Client: A tryptophan sits in a loop near the end of my target, NTF2-related export protein. What does a minibinder need to suit the site around it?

The target is: MASVDFKTYVDQACRAAEEFVNVYYTTMDKRRRLLSRLYMGTATLVWNGNAVSGQESLSEFFEMLPSSEFQINVVDCQPVHDEATPSQTTVLVVICGTVKFEGNKQRDFNQNFLLTAQASPSNTVWKIASDCFRFQDWAS

The starting binder is: MRELIEEVKRLLSRIQNSDDREEILRNGMRAVELGRDYFPEKADRNQGYLERYAGNVEGLKIMAIVTARMFIYAFRRLQ

This is the structural model for those sequences.
Amino acid sequence: MASVDFKTYVDQACRAAEEFVNVYYTTMDKRRRLLSRLYMGTATLVWNGNAVSGQESLSEFFEMLPSSEFQINVVDCQPVHDEATPSQTTVLVVICGTVKFEGNKQRDFNQNFLLTAQASPSNTVWKIASDCFRFQDWAS
Amino acid sequence: MRELIEEVKRLLSRIQNSDDREEILRNGMRAVELGRDYFPEKADRNQGYLERYAGNVEGLKIMAIVTARMFIYAFRRLQ
């Protein structure tokens, strides 16, 4: 019983995460001003080692980045349980792909989201609680 | 305030058109210094970004562009 419920739960969470990823990168490339709305107000971002936290700072940071063209190659997801917030669904999403920022070479990147789902009056709302973005070959 | 914006726009143009690490760093740091008296926390944060990438020209270029744009935007809000 629990293993069947767990497998269904994982499948449902991963489908939601894949849909979120599609919305995220479309927003990042085409509607950049709206991107910060996908983050929780308390969310943190580490962008190639640079920490950005708070809704206003995130919005500013994203607006200032050059225009981008993302291509997503791999999306993996895994539901994660947090004993401190057992009523919240949390999903770890791992993304690999390529990005070209205006004025720069195309680069491979990795990104991890910690997504959380919160019930709203009408729907489940997915938001980013934690975000880590890194160019794959940055250090070399 | 208009003169500060135009100076940072000139710095941004130099950054965008350069592949020279030292030139990019110099112009990015100049934008930080122009903004420091008005936005000290923003200046400290962006200085940290630039120093983190000072040894990598491609990362430094992206962060220097972000730095210059942040100060242009911030100065415009003071007008």

Consultant: We can compare variants, each against the template, meaning the best design so far. The structures are predictions, and every change in binding is computed from them, not measured.

Client: What does R45E do to the binder?

Consultant: R45, in helix 3, has no steady target contact. The mutation is predicted to be deleterious, and no reliable pose emerges. Glutamate may be repelled by the target's nearby E60.

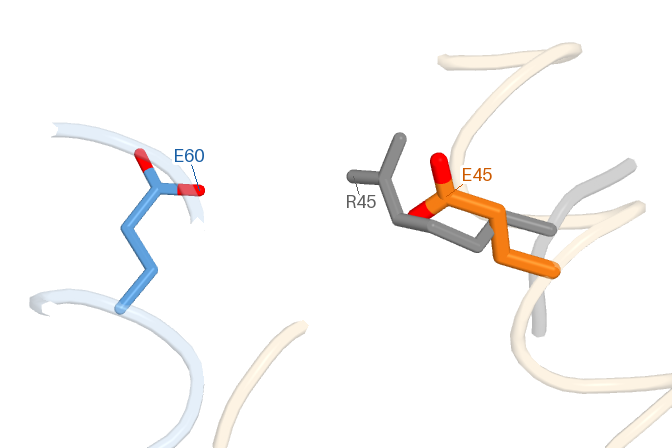
R45E near target E60, with the old side chain gray, the new one orange and target residues blue. These views use one predicted model apiece and draw its polar contacts as dashes; some don't hold up in repeat predictions, and the text doesn't count them.

Client: And M70Y?

Consultant: M70, in helix 4, rests against target E60, F61 and M64. Predicted affinity falls. The variant cannot be placed confidently, but a rigid ring may fit this surface less well than flexible methionine.

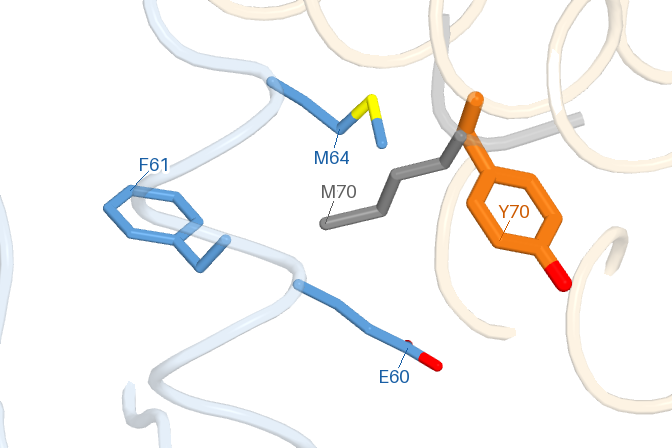
M70Y beside target E60, F61 and M64.

Client: What about R45N/E58T?

Consultant: R45 lacks a steady partner, while E58, in helix 4, forms salt bridges with target K105 and R107. Computed binding goes down sharply, leaving the pose uncertain. Losing the charge that complements those basic residues is a plausible cause, though R45N could contribute.

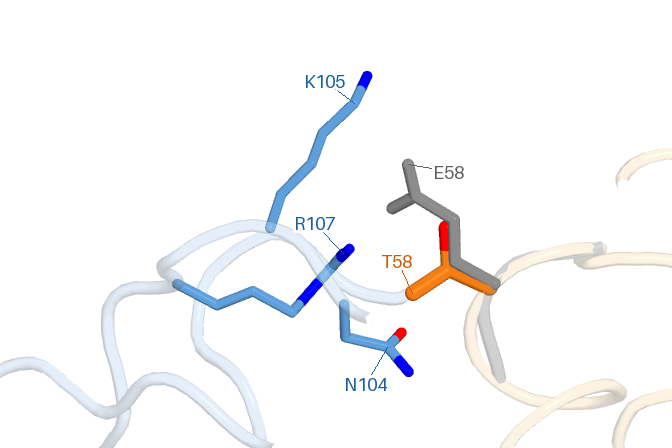
E58T, overlaid on the template's pose, with target N104, K105 and R107.

Client: How does V66L fare?

Consultant: V66, in helix 4, sits against target F61, M64 and L65. The modelled interface deteriorates greatly, with no dependable pose. Leucine is also hydrophobic, so the likely problem is shape: it reaches farther and branches differently.

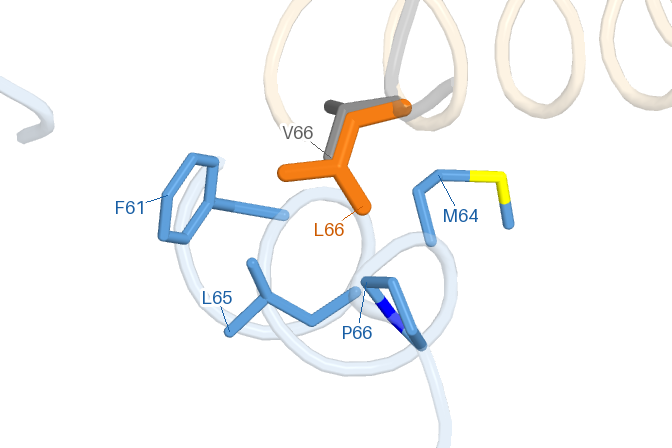
V66L, superimposed on the template's pose, with target F61, M64, L65 and P66.

Client: What happens with N56Y?

Consultant: N56, in the loop between helices 3 and 4, hydrogen bonds to the backbone of target W138, the tryptophan you mention. Predicted affinity falls. The new contacts are uncertain, but tyrosine may give up that bond and be awkward to accommodate.

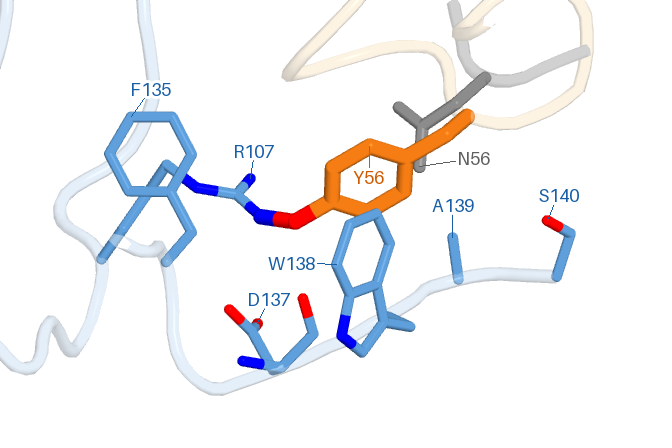
N56Y among target R107, F135, D137 and W138.

Client: And Y53R?

Consultant: Y53, in helix 3, lies against target N48, N50 and W138, hydrogen bonding to N50 and the N48 backbone. Predicted affinity rises greatly, and this becomes the template. R53 only grazes target N48, but binder Y49, A54 and M63 gain packing against target V52, N48 and N50, respectively. Binder E58 and M70 lose packing against target K105 and F61. Removing the ring may let the helices settle better, despite the bonds it makes.

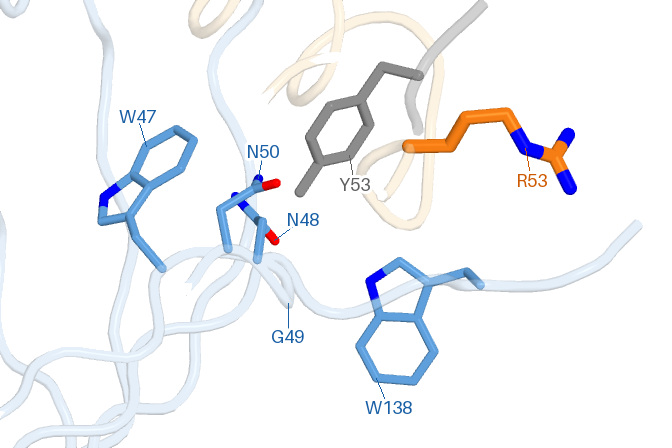
Y53R with target W47, N48, G49, N50 and W138.

Client: What does R53S/Y73T do?

Consultant: R53 has just that light contact with target N48, and Y73, in helix 4, leans on target M64. The modelled interface improves, and both mutations carry forward. S53 hydrogen bonds to target N50, while T73 hardly reaches M64. Binder I62 and I65 gain packing on target P66, and the E58 backbone bonds to target N104, although binder A54 loses its contact. Serine may suit this polar spot, but neither mutation is isolated.

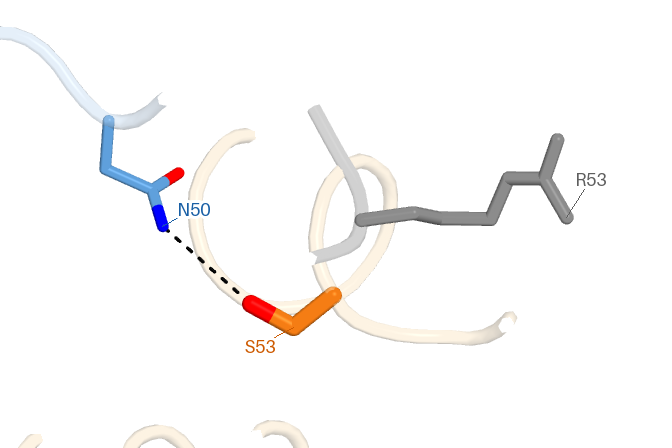
R53S beside target N50.

Client: How about I62V/V66L?

Consultant: I62, in helix 4, nestles among target W47, P66, F101, N104 and F135; V66 meets target F61, M64 and L65. The pair is predicted to be strongly deleterious and yields no trustworthy pose. Valine might underfill the pocket, but V66L alone could account for the outcome.

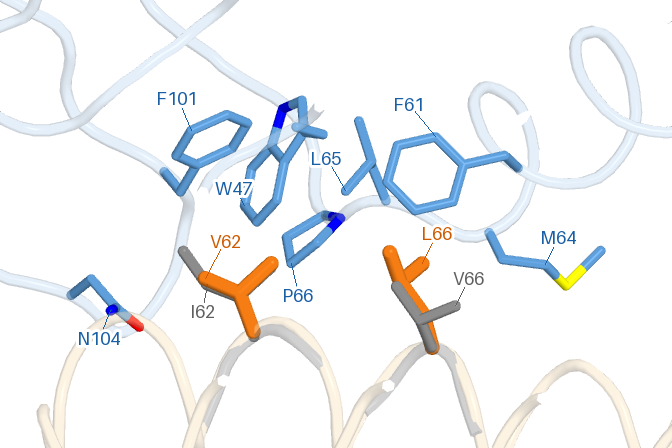
I62V/V66L, overlaid on the template's pose, with target W47, F61, M64, L65, P66 and F101.

Client: And Y49F/N56D?

Consultant: Y49, in helix 3, contacts target N50 and F61, while N56 now rests on target W138. Computed binding goes up, making this the template. F49 touches target N50, V52 and F61. D56 keeps the W138 contact and adds a salt bridge to target R107. Binder S53 and E58 also gain packing on target W138 and N104. The new charge pair is a likely contributor, though the mutations arrive together.

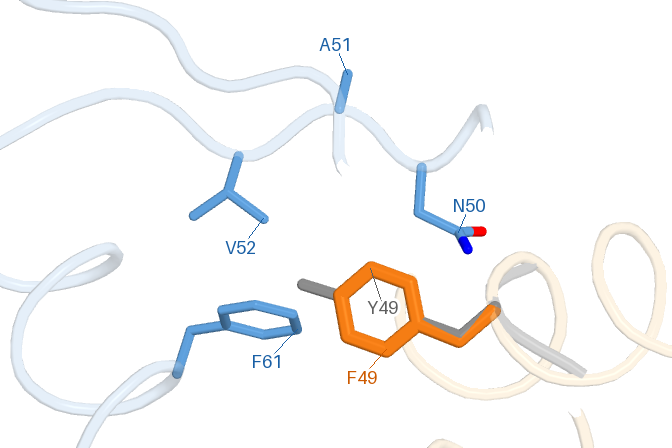
Y49F with target N50, A51, V52 and F61.

Client: What about R52K/I62F?

Consultant: R52, in helix 3, lies along target G49 and N50, and I62 occupies the largely aromatic pocket. Predicted affinity falls steeply. K52 hydrogen bonds to target G49 and W138, while F62 gains target L65 but loses F135. Binder S53 loses its bond to target N50, and D56 and E58 lose packing on target W138 and N104. The larger ring may displace its neighbours, although R52K may share responsibility.

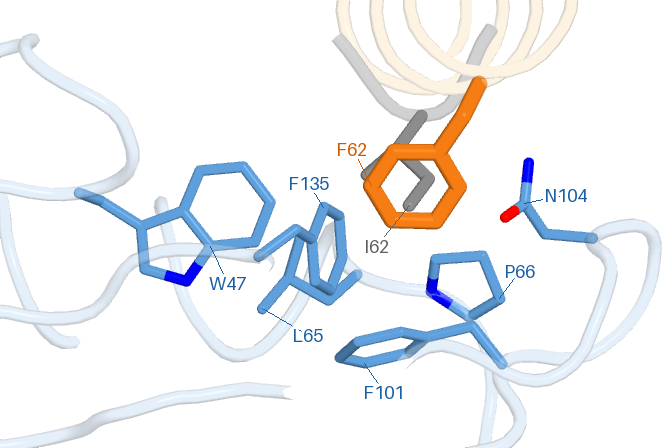
I62F among target W47, L65, P66, F101, N104 and F135.

Client: How does S53Y/V66L compare?

Consultant: S53 bonds to target N50 and touches W138; V66 contacts target M64 and L65. Computed binding goes down heavily, and the placement is unresolved. Both mutations add bulk where earlier variants suggest these residues fit poorly, but their effects cannot be separated.

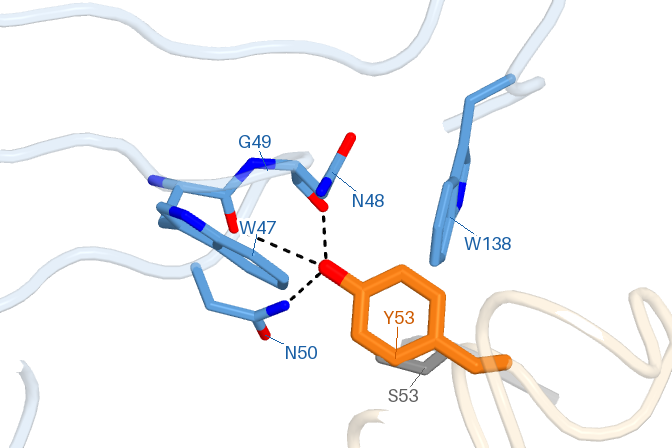
S53Y with target W47, N48, G49, N50 and W138.

Client: And R45I/M70S?

Consultant: In this template, R45 hydrogen bonds to target S57 and pairs with E60, while M70 covers target E60, F61 and M64. The variant is predicted to be neutral, so the template stays. I45 has no steady contact and S70 merely brushes target M64, while binder R69 gains a bond to the target's L65 backbone. The lost contacts may be dispensable, or offset by that bond.

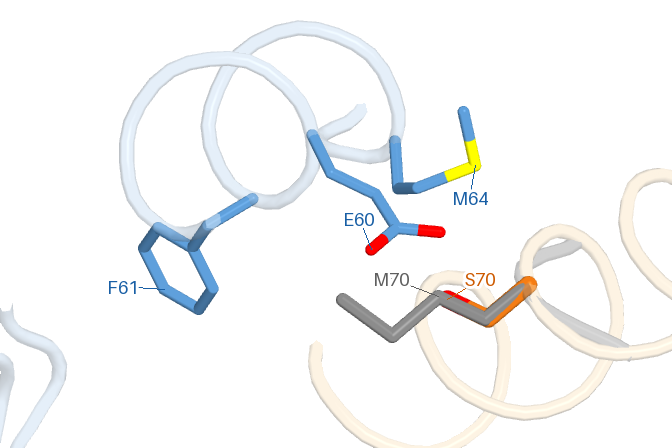
M70S beside target E60, F61 and M64.

Client: What does F49Y/G59A change?

Consultant: F49 meets target N50, V52 and F61, and G59, in helix 4, skims target F135 and W138. Predicted affinity is about level, and neither mutation is kept. Y49 retains the same partners, and A59 fits against both target rings. Binder M63 gains packing on target N50 as R52 loses it, and S53 loses target W138, so the changes may cancel.

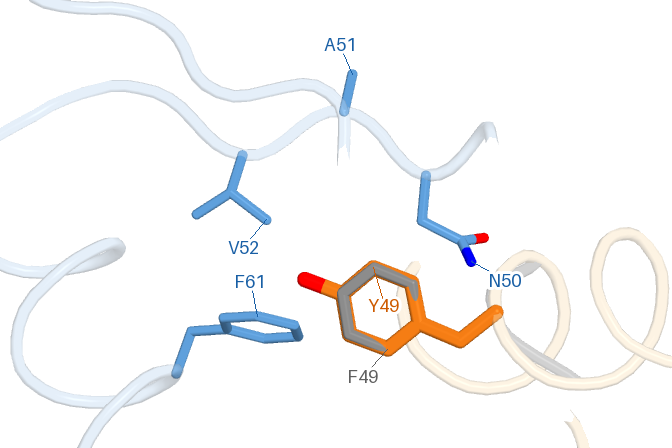
F49Y with target N50, A51, V52 and F61.

Client: What about D56F?

Consultant: D56 pairs with target R107 and rests on W138. The modelled interface deteriorates severely, without a credible pose. Phenylalanine cannot form the salt bridge and, like tyrosine, may be too bulky here.

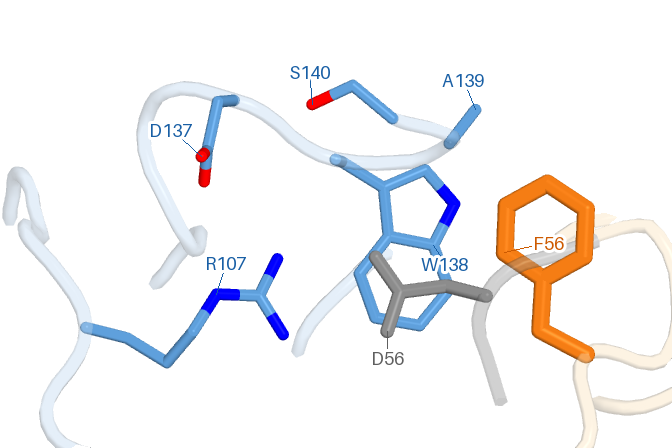
D56F, laid onto the template's pose, with target R107, D137, W138 and A139.

Client: And R69F?

Consultant: R69, in helix 4, lies against target M64 and hydrogen bonds to its backbone. The mutation is predicted to be strongly deleterious. No pose is reliable, but a phenyl ring cannot donate that hydrogen bond, which may explain the loss.

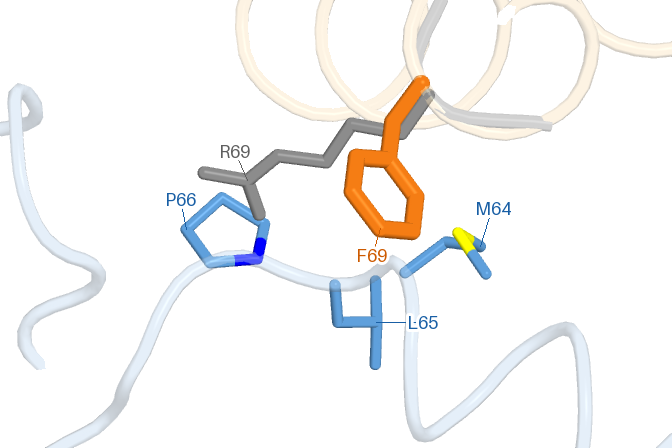
R69F, superimposed on the template's pose, with target M64, L65 and P66.

Client: How does D56N/K61L fare?

Consultant: D56 has its salt bridge to target R107 and contact with W138; K61, in helix 4, scarcely reaches target G103 and N104. Computed binding goes down sharply. N56 only grazes target R107, D137 and W138, and L61 brushes N104. Binder E58 loses its hold on target N104, and I62 loses target P66. Since asparagine nearly matches aspartate in size, this suggests the charge matters, though K61L could also contribute.

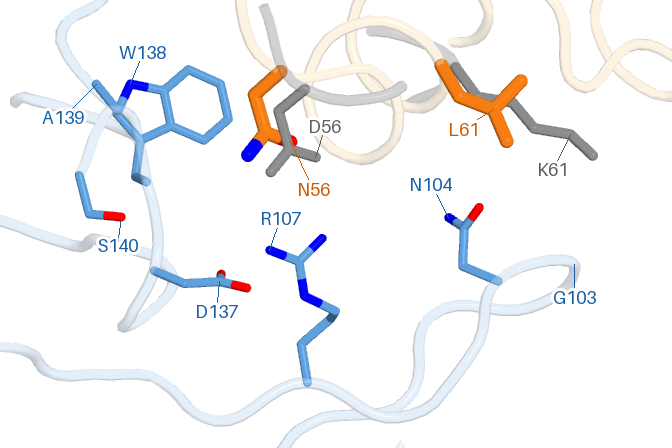
D56N/K61L with target G103, N104, R107, D137 and W138.

Client: What happens with K42Y?

Consultant: K42, in helix 3, forms a salt bridge with target E60. Computed binding is essentially unchanged, and the template stays. Y42 hydrogen bonds to that glutamate and lies against it, perhaps replacing the charge pair.

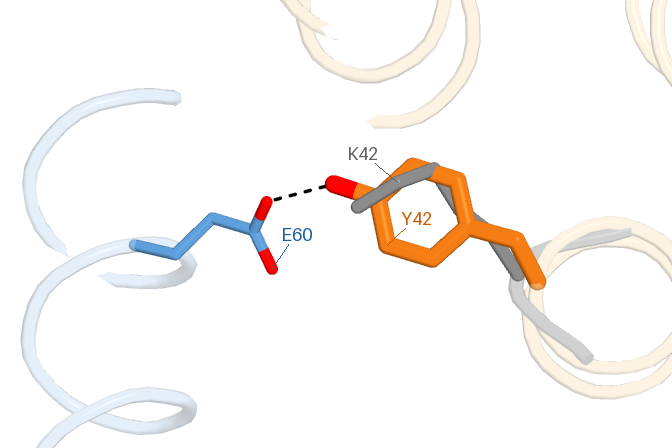
K42Y beside target E60.

Client: Which design comes out best overall?

Consultant: The one carrying Y49F/Y53S/N56D/Y73T. Its predicted affinity is far above the starting binder's, and its interface is modelled with confidence.

Its sequence is: MRELIEEVKRLLSRIQNSDDREEILRNGMRAVELGRDYFPEKADRNQGFLERSAGDVEGLKIMAIVTARMFITAFRRLQ

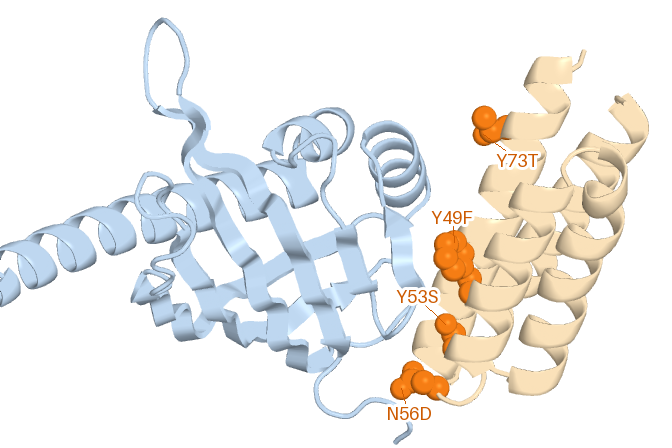
The final complex, with the target pale blue, the binder pale orange and side chains that differ from the start as orange spheres.

Client: So what does this target want from a binder?

Consultant: The predictions favor closely fitted hydrophobic side chains on binder helix 4: isoleucine at 62 among target W47, F101 and F135, and valine at 66 against target M64 and L65. Binder M63, I65 and an aromatic ring at 49 extend that packing.

Around this core, they favor acidic residues at binder 56 and 58 facing the target's K105 and R107 patch, serine at 53 bonding to target N50, and arginine at 69 reaching the target's M64 backbone. Several of these preferences rest on paired mutations. Binder positions 42, 45 and 70 appear more forgiving, since K42Y and R45I/M70S are predicted to be neutral.

On the binder, the predictions argue against leucine at 66, glutamate at 45, and aromatic rings at 53, 56, 69, 70 and probably 62.